Interviewer: The target is a bacterial Ada DNA repair metal-binding domain-containing protein, with this sequence: MIRHTALDRSLLHRLLRQKKLTLGGNRNLRIYGRLDCRAGKRMNVENRVFFADEAEALANGYRPCAVCMPAAYRRWLRHQ

The starting nanobody, numbered sequentially along its chain, is: QVQLQESGGGLVQPGGSLRLSCAASGSISRIELMGWYRQAPGKQREPVAISFEYSPPFYAEPVKGRFTISRDNAQNKVYLQMNSLKPEDTAVYYCWLYDAGADKPSWGQGTQVTVSS

Predicted complex (target, then binder):
């Protein structure tokens, strides 16, 4: 789990372009989602985190966004 | 606080090899990223190789196929095997670490690598 504000813009852009980071999250809400999620666009950058994949996000106690990842959210609900 | 100590730099001929080492100590919970930046004379510091906890390493394009990053999680060490060295690899190499969820990364002091005939 990587905080948005912890990395310089050049490294973050390279990691995103190379698909080393594929998901975003809100560290206050403990919700993860797609990088293009509309709900994430209004997020305070101080709350933004990045994950390599769903396995990392789930391991950090994040749940899928119900809006941009509805199938993943329904799967998560079944295991609660 | 995290302290990083690099070693293994030096002078080498083109086509040669070096192995850089970095030891991390101090208050570390879980290393998410660990790796290497370099700064050549008159240039900006740039990422070289980054080791991830759960995915394959990142390599900068100029070093792909020549450099290999590895880490020893038990000893909090990272290594950079640098093969087929070229004069353009001449730089100060900095160890770099990001602890999971930290506000900012930690930096080493740097080790000089000089590739010259």
């Amino acid at each position: 789990m990587i905080r948005h504000t912890a990395l310089d813009r050049s490294l973050l852009h390279r990691l995103l372009r190379q698909k080393k980071l594929t998901l975003g999250g809100n560290r206050n809400l403990r919700i993860y989602g797609r990088l293009d999620c509309r709900a994430g666009k209004r997020m305070n950058v101080e709350n933004r985190v990045f994950f390599a994949d769903e396995a990392e996000a789930l391991a950090n106690g994040y749940r899928p966004c119900a809006v941009c990842m509805p199938a993943a959210y329904r799967r998560w609900l079944r295991h609660q | 606080q995290v302290q990083l100590q690099e070693s293994g730099g030096g002078l080498v001929q083109p086509g040669g090899s070096l192995r850089l080492s970095c030891a991390a100590s101090g208050s570390i919970s879980r290393i998410e990223l660990m790796g290497w930046y370099r700064q050549a004379p008159g240039k900006q510091r740039e990422p070289v190789a980054i080791s991830f906890e759960y995915s394959p390493p990142f390599y900068a394009e100029p070093v792909k196929g020549r450099f290999t990053i590895s880490r020893d999680n038990a000893q909090n060490k990272v290594y950079l095997q640098m093969n087929s060295l070229k004069p353009e690899d001449t730089a100060v190499y900095y160890c770099w670490l990001y602890d999971a969820g930290a506000d900012k990364p930690s930096w080493g002091q740097g080790t000089q690598v000089t590739v010259s005939s």

Designer: All structures and binding outcomes here are computed, and none has been checked by experiment.

Interviewer: What does S55->R do in the nanobody's CDR2?

Designer: It is predicted to bind better and becomes the running best. Serine has no lasting contact, whereas the long, positive arginine forms a salt bridge with target E56 and a hydrogen bond to the target's K20 backbone. These apparently outweigh the loss of binder P56's bond to K20 and binder Y98's contacts with target I2 and R3.

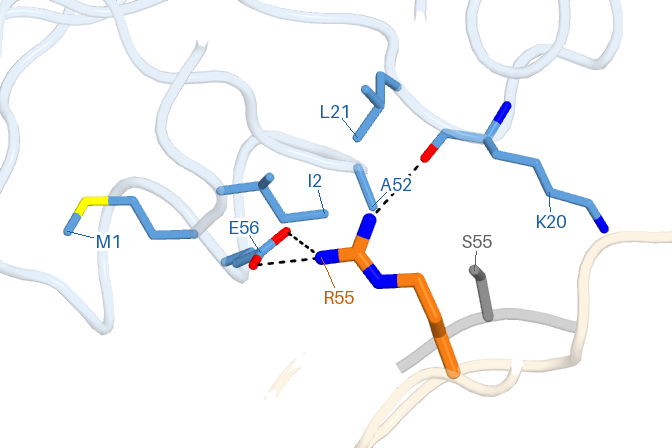
S55->R is shown near target K20 and E56, with the old side chain gray, the new one orange and target residues blue. Here and below, any dashes link polar atoms that lie close in one sampled model; the text goes by what most predictions agree on, which may be fewer bonds.

Interviewer: And E32->Q, in CDR1?

Designer: Computed binding goes up, so this candidate is the new running best. Glutamate only grazes target M1 and I2, while glutamine hydrogen-bonds to the M1 backbone. Removing a negative charge that starts out near target E56 may also help.

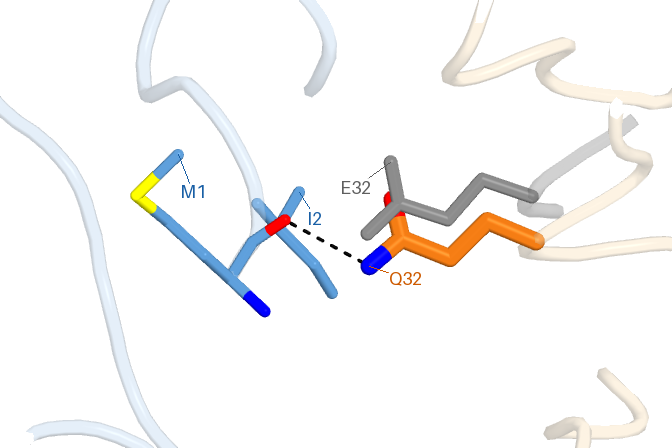
E32->Q is shown with target M1 and I2.

Interviewer: How does R55->G/F58->I fare in CDR2?

Designer: It is predicted to bind worse. Glycine gives up arginine's contacts with target A52 and E56. Binder F58 lies against L11, R14, L15 and Q18 on a target helix, and isoleucine keeps only R14 and Q18. Either substitution could be responsible.

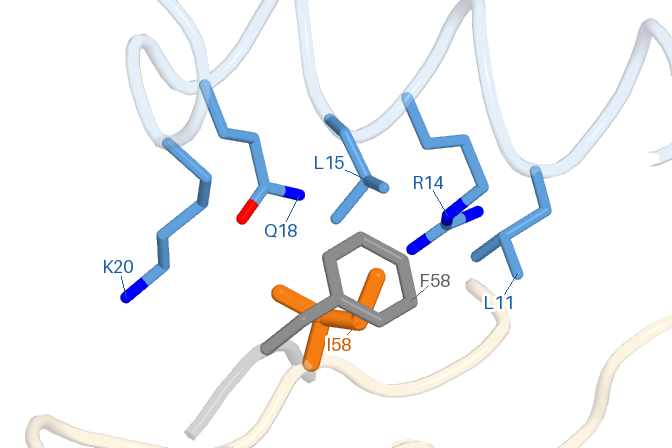
F58->I is shown with target L11, R14, L15 and Q18.

Interviewer: What about L33->K/Y59->M, across CDR1 and CDR2?

Designer: Computed binding falls sharply, and no reliable bound arrangement emerges. In the running best, L33 touches target I2 and the Y59 backbone bonds to target Q18. A charge beside hydrophobic I2 is a plausible problem, but this pair cannot isolate it.

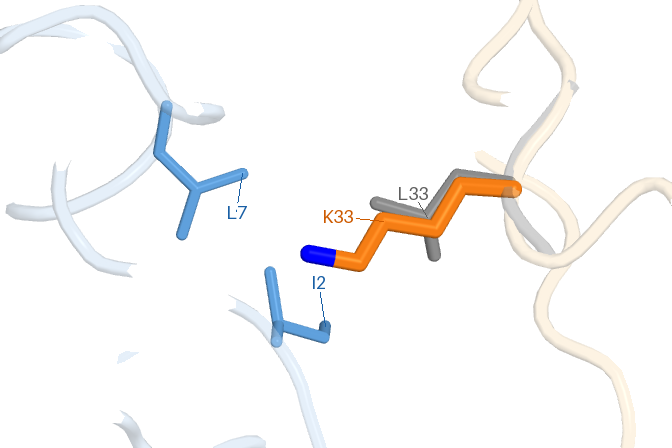
L33->K, overlaid on the earlier design's pose, is shown with target I2 and L7.

Interviewer: What happens with F58->Y?

Designer: It is predicted to bind far worse. Tyrosine gains a hydrogen bond to target R14 and still touches L15 and Q18, but loses L11. The added hydroxyl may suit this partly hydrophobic site poorly.

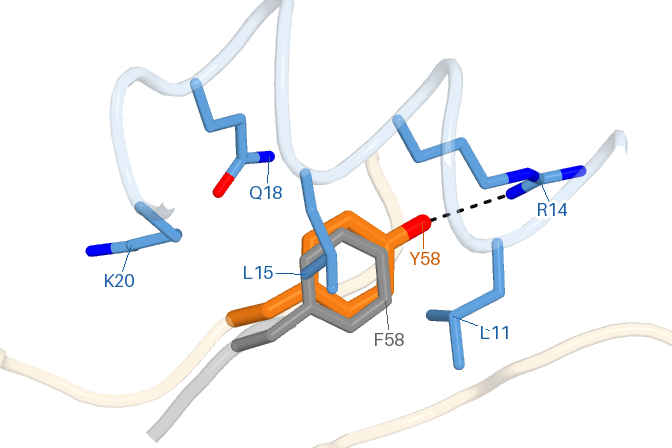
F58->Y is shown with target L11, R14, L15 and Q18.

Interviewer: And P56->L, in CDR2?

Designer: That is predicted to be strongly deleterious. Proline only brushes target K20. The leucine's backbone bonds to K20, but binder R55 loses its salt bridge to target E56. Proline's rigidity may help hold the loop in a useful shape.

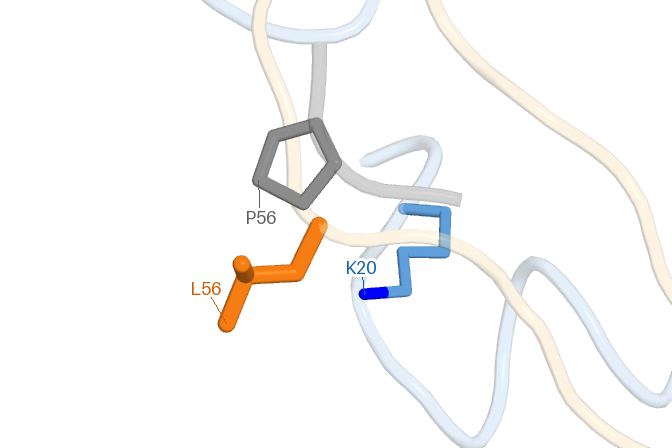
P56->L is shown with target K20.

Interviewer: What does Y98->D do in CDR3?

Designer: Computed binding drops steeply, leaving the binder's placement uncertain. Tyrosine rests against target A6, and a short, charged aspartate is probably a poor cover for that nonpolar spot.

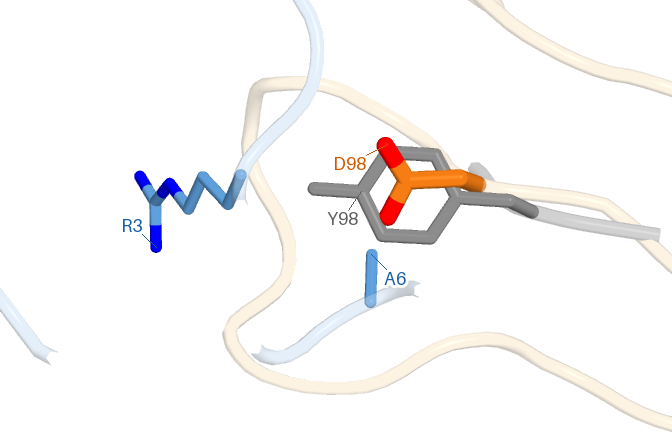
Y98->D is shown with target R3 and A6.

Interviewer: How about Y59->S?

Designer: This candidate is predicted to bind worse. Both residues make the same backbone hydrogen bond to target Q18, so the contacts don't explain the decline.

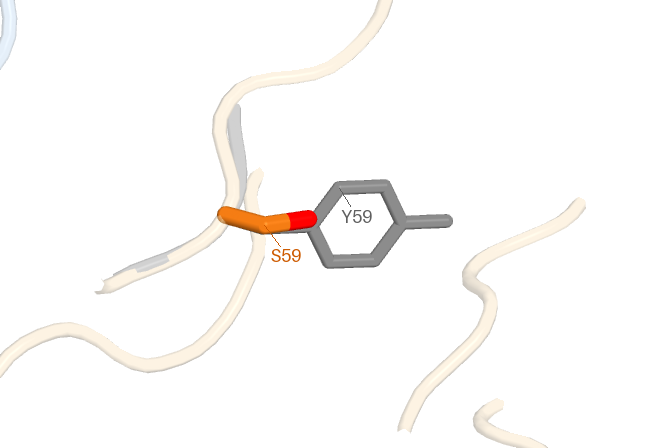
Y59->S is shown with no target residue close enough to be drawn.

Interviewer: What comes of F58->T?

Designer: Computed binding goes down. Threonine touches target R14 and hydrogen-bonds to Q18, but seems too small to reach L11 and L15. Binder Q32 gains contacts with target M1, I2 and E56, while the R55 salt bridge and Y59's bond to Q18 disappear.

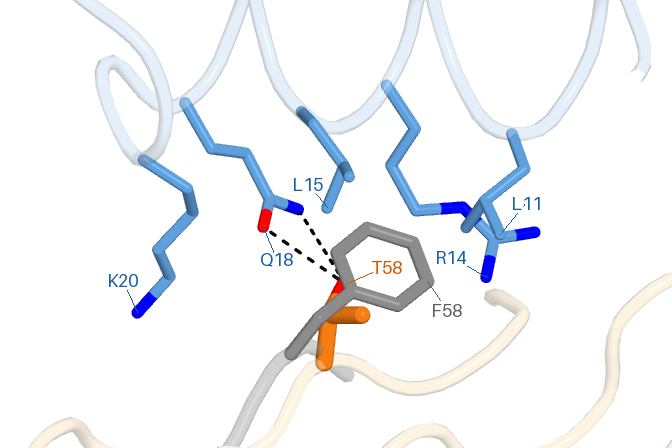
F58->T is shown with target L11, R14, L15 and Q18.

Interviewer: And P56->Y/F58->L together?

Designer: The pair is predicted to be deleterious. Binder Y56 makes a backbone bond to target K20, but L58 retains only Q18 of phenylalanine's partners. The changes seen at Q32, R55 and Y59 with threonine recur, and binder P47 leaves target R14. Neither substitution can be blamed alone.

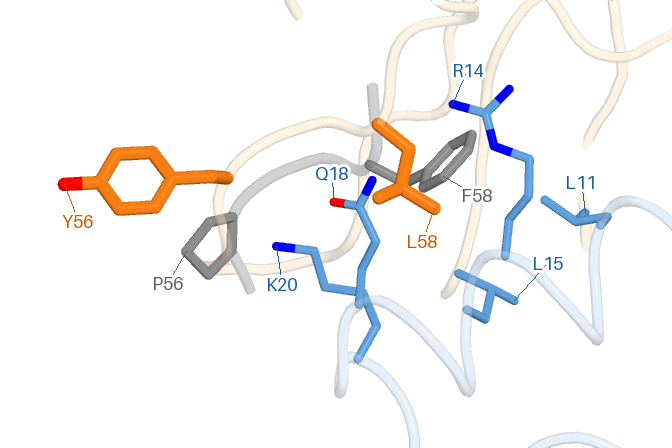
F58->L and P56->Y are shown with target L11, R14, L15, Q18 and K20.

Interviewer: What about L33->K/D103->N, in CDR1 and CDR3?

Designer: It is predicted to bind much worse, with no dependable model of the complex. Lysine again puts a charge by target I2, and asparagine removes the charge behind D103's salt bridge to target R3. Both could hurt.

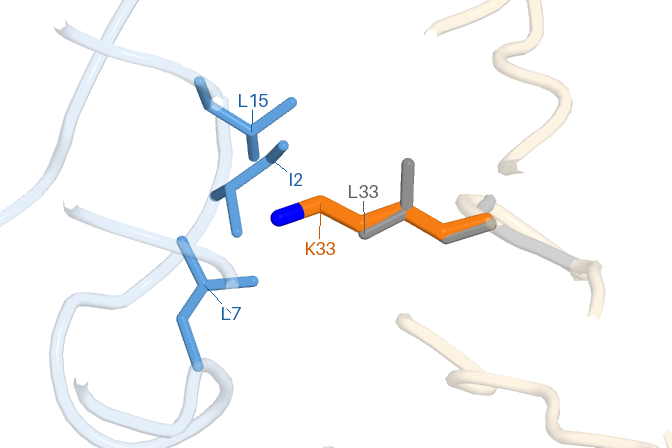
L33->K, overlaid on the earlier design's pose, is shown with target I2, L7 and L15.

Interviewer: How does F58->W do?

Designer: Computed binding plunges, and the binder finds no convincing position. Tryptophan is aromatic too, but may be too bulky for phenylalanine's place against the target helix.

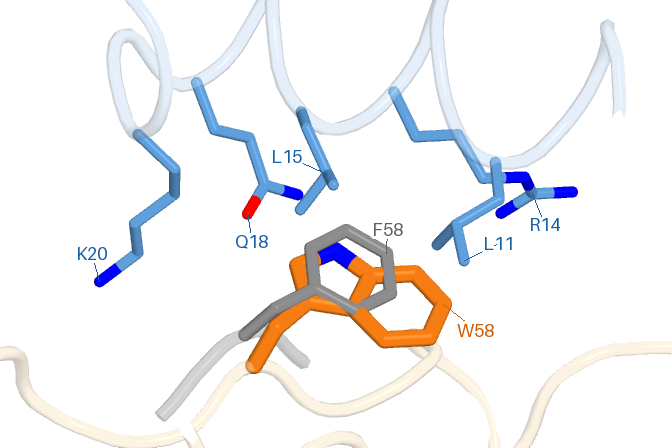
F58->W is shown with target L11, R14, L15 and Q18.

Interviewer: And L33->M?

Designer: This is predicted to be beneficial, and it joins R55 and Q32 in the running best. Leucine touches only target I2, while methionine also reaches A6 and L7. Its longer, flexible side chain stays nonpolar and probably fills the patch more fully.

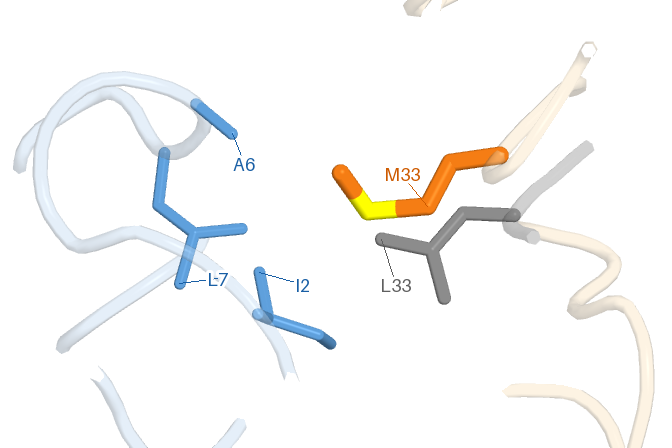
L33->M is shown with target I2, A6 and L7.

Interviewer: What does F52->W/F58->S bring in CDR2?

Designer: A large fall in computed binding. Binder W52 keeps phenylalanine's contacts with target I2 and L15 and adds K20 and L21, but S58 has only a hydrogen bond to Q18. The binder shifts: Q32 gains contacts, M33 leaves target L7, and binder E46 and R55 lose their salt bridges to target R14 and E56. The two substitutions' effects can't be separated.

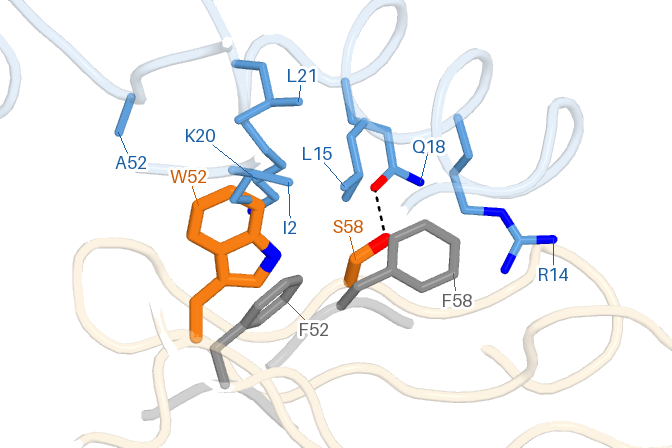
F52->W and F58->S are shown with target I2, R14, L15, Q18, K20 and L21.

Interviewer: What about Y98->N?

Designer: It is predicted to bind far worse. Asparagine hardly reaches target A6, and binder D103 loses its salt bridge to R3, although binder P57 gains a backbone bond to K20. Since aspartate also fares badly here, the missing ring probably matters more than charge.

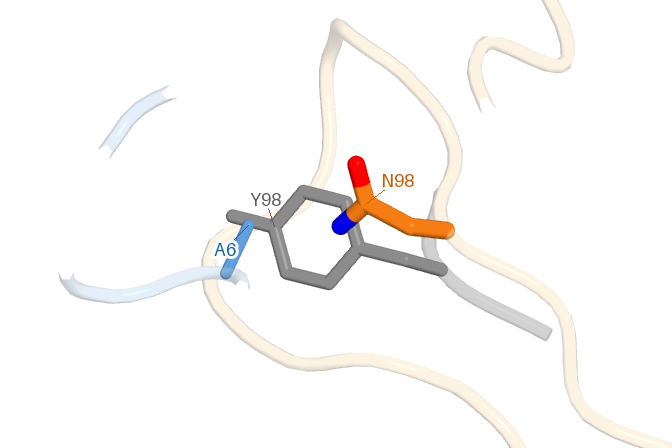
Y98->N is shown with target A6.

Interviewer: And F58->K?

Designer: That is predicted to be severely deleterious, and no trustworthy binding mode remains. Lysine would bring a positive charge near target R14 and remove the ring from L11 and L15, either of which may be costly.

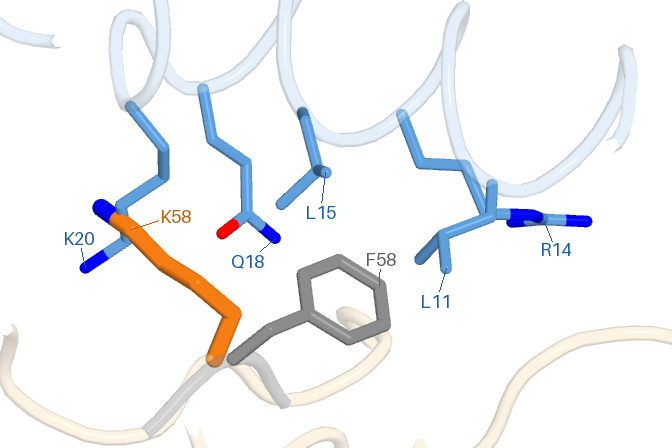
F58->K, overlaid on the earlier design's pose, is shown with target L11, R14, L15 and Q18.

Interviewer: How does F52->L/P57->W fare in CDR2?

Designer: It is predicted to bind better and becomes the running best. Binder L52 keeps target I2 but releases L15. Where P57 only skims K20, tryptophan lies against I2, L15 and K20 and makes a backbone bond to K20. The smaller leucine may make room for the large ring, though neither substitution is tested alone. The gain comes despite R55 losing its salt bridge.

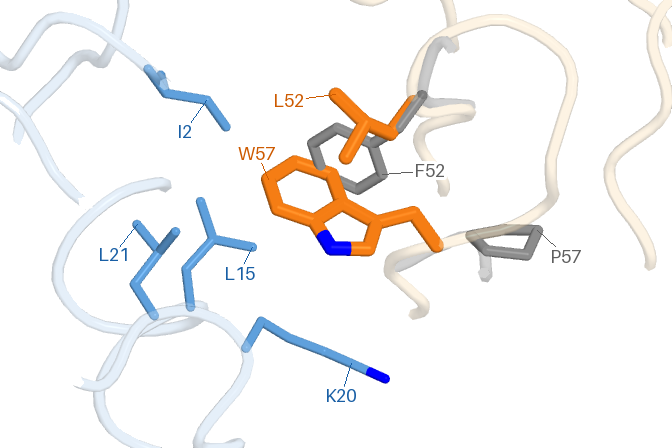
F52->L and P57->W are shown with target I2, L15, K20 and L21.

Interviewer: Which design is best overall?

Designer: That last candidate, carrying E32->Q/L33->M/F52->L/S55->R/P57->W. It is predicted to bind far better than the start, with a confidently modelled interface.

Its sequence is: QVQLQESGGGLVQPGGSLRLSCAASGSISRIQMMGWYRQAPGKQREPVAISLEYRPWFYAEPVKGRFTISRDNAQNKVYLQMNSLKPEDTAVYYCWLYDAGADKPSWGQGTQVTVSS

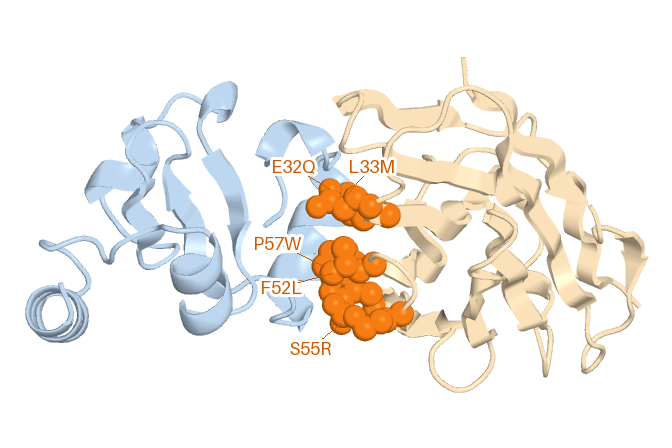
The final complex is shown with the target pale blue, the binder pale orange and side chains that differ from the start as orange spheres.

Interviewer: So what does this target want from a binder?

Designer: The predictions favor well-fitted nonpolar cover over target I2, A6, L7, L11 and L15. On the binder, that means phenylalanine at 58, tyrosine at 98, methionine at 33, and leucine at 52 paired with tryptophan at 57. Binder P47, I50 and W96 also cover L11, though none is varied.

Around that core, the predictions favor neutral glutamine at 32 for the target's M1 backbone, and keeping P56 and Y59. Arginine is preferred to serine at 55, although its salt bridge does not survive in the final design. Binder E46 and D103 pair with target R14 and R3, while Y37 and E61 hydrogen-bond to target D8 and Q18.

The changes to avoid are replacing F58, even with another aromatic, putting a small polar residue at 98, and probably lysine at 33, which appears only in pairs. In these models, a new hydrogen bond does not make up for lost cover on the target's leucines.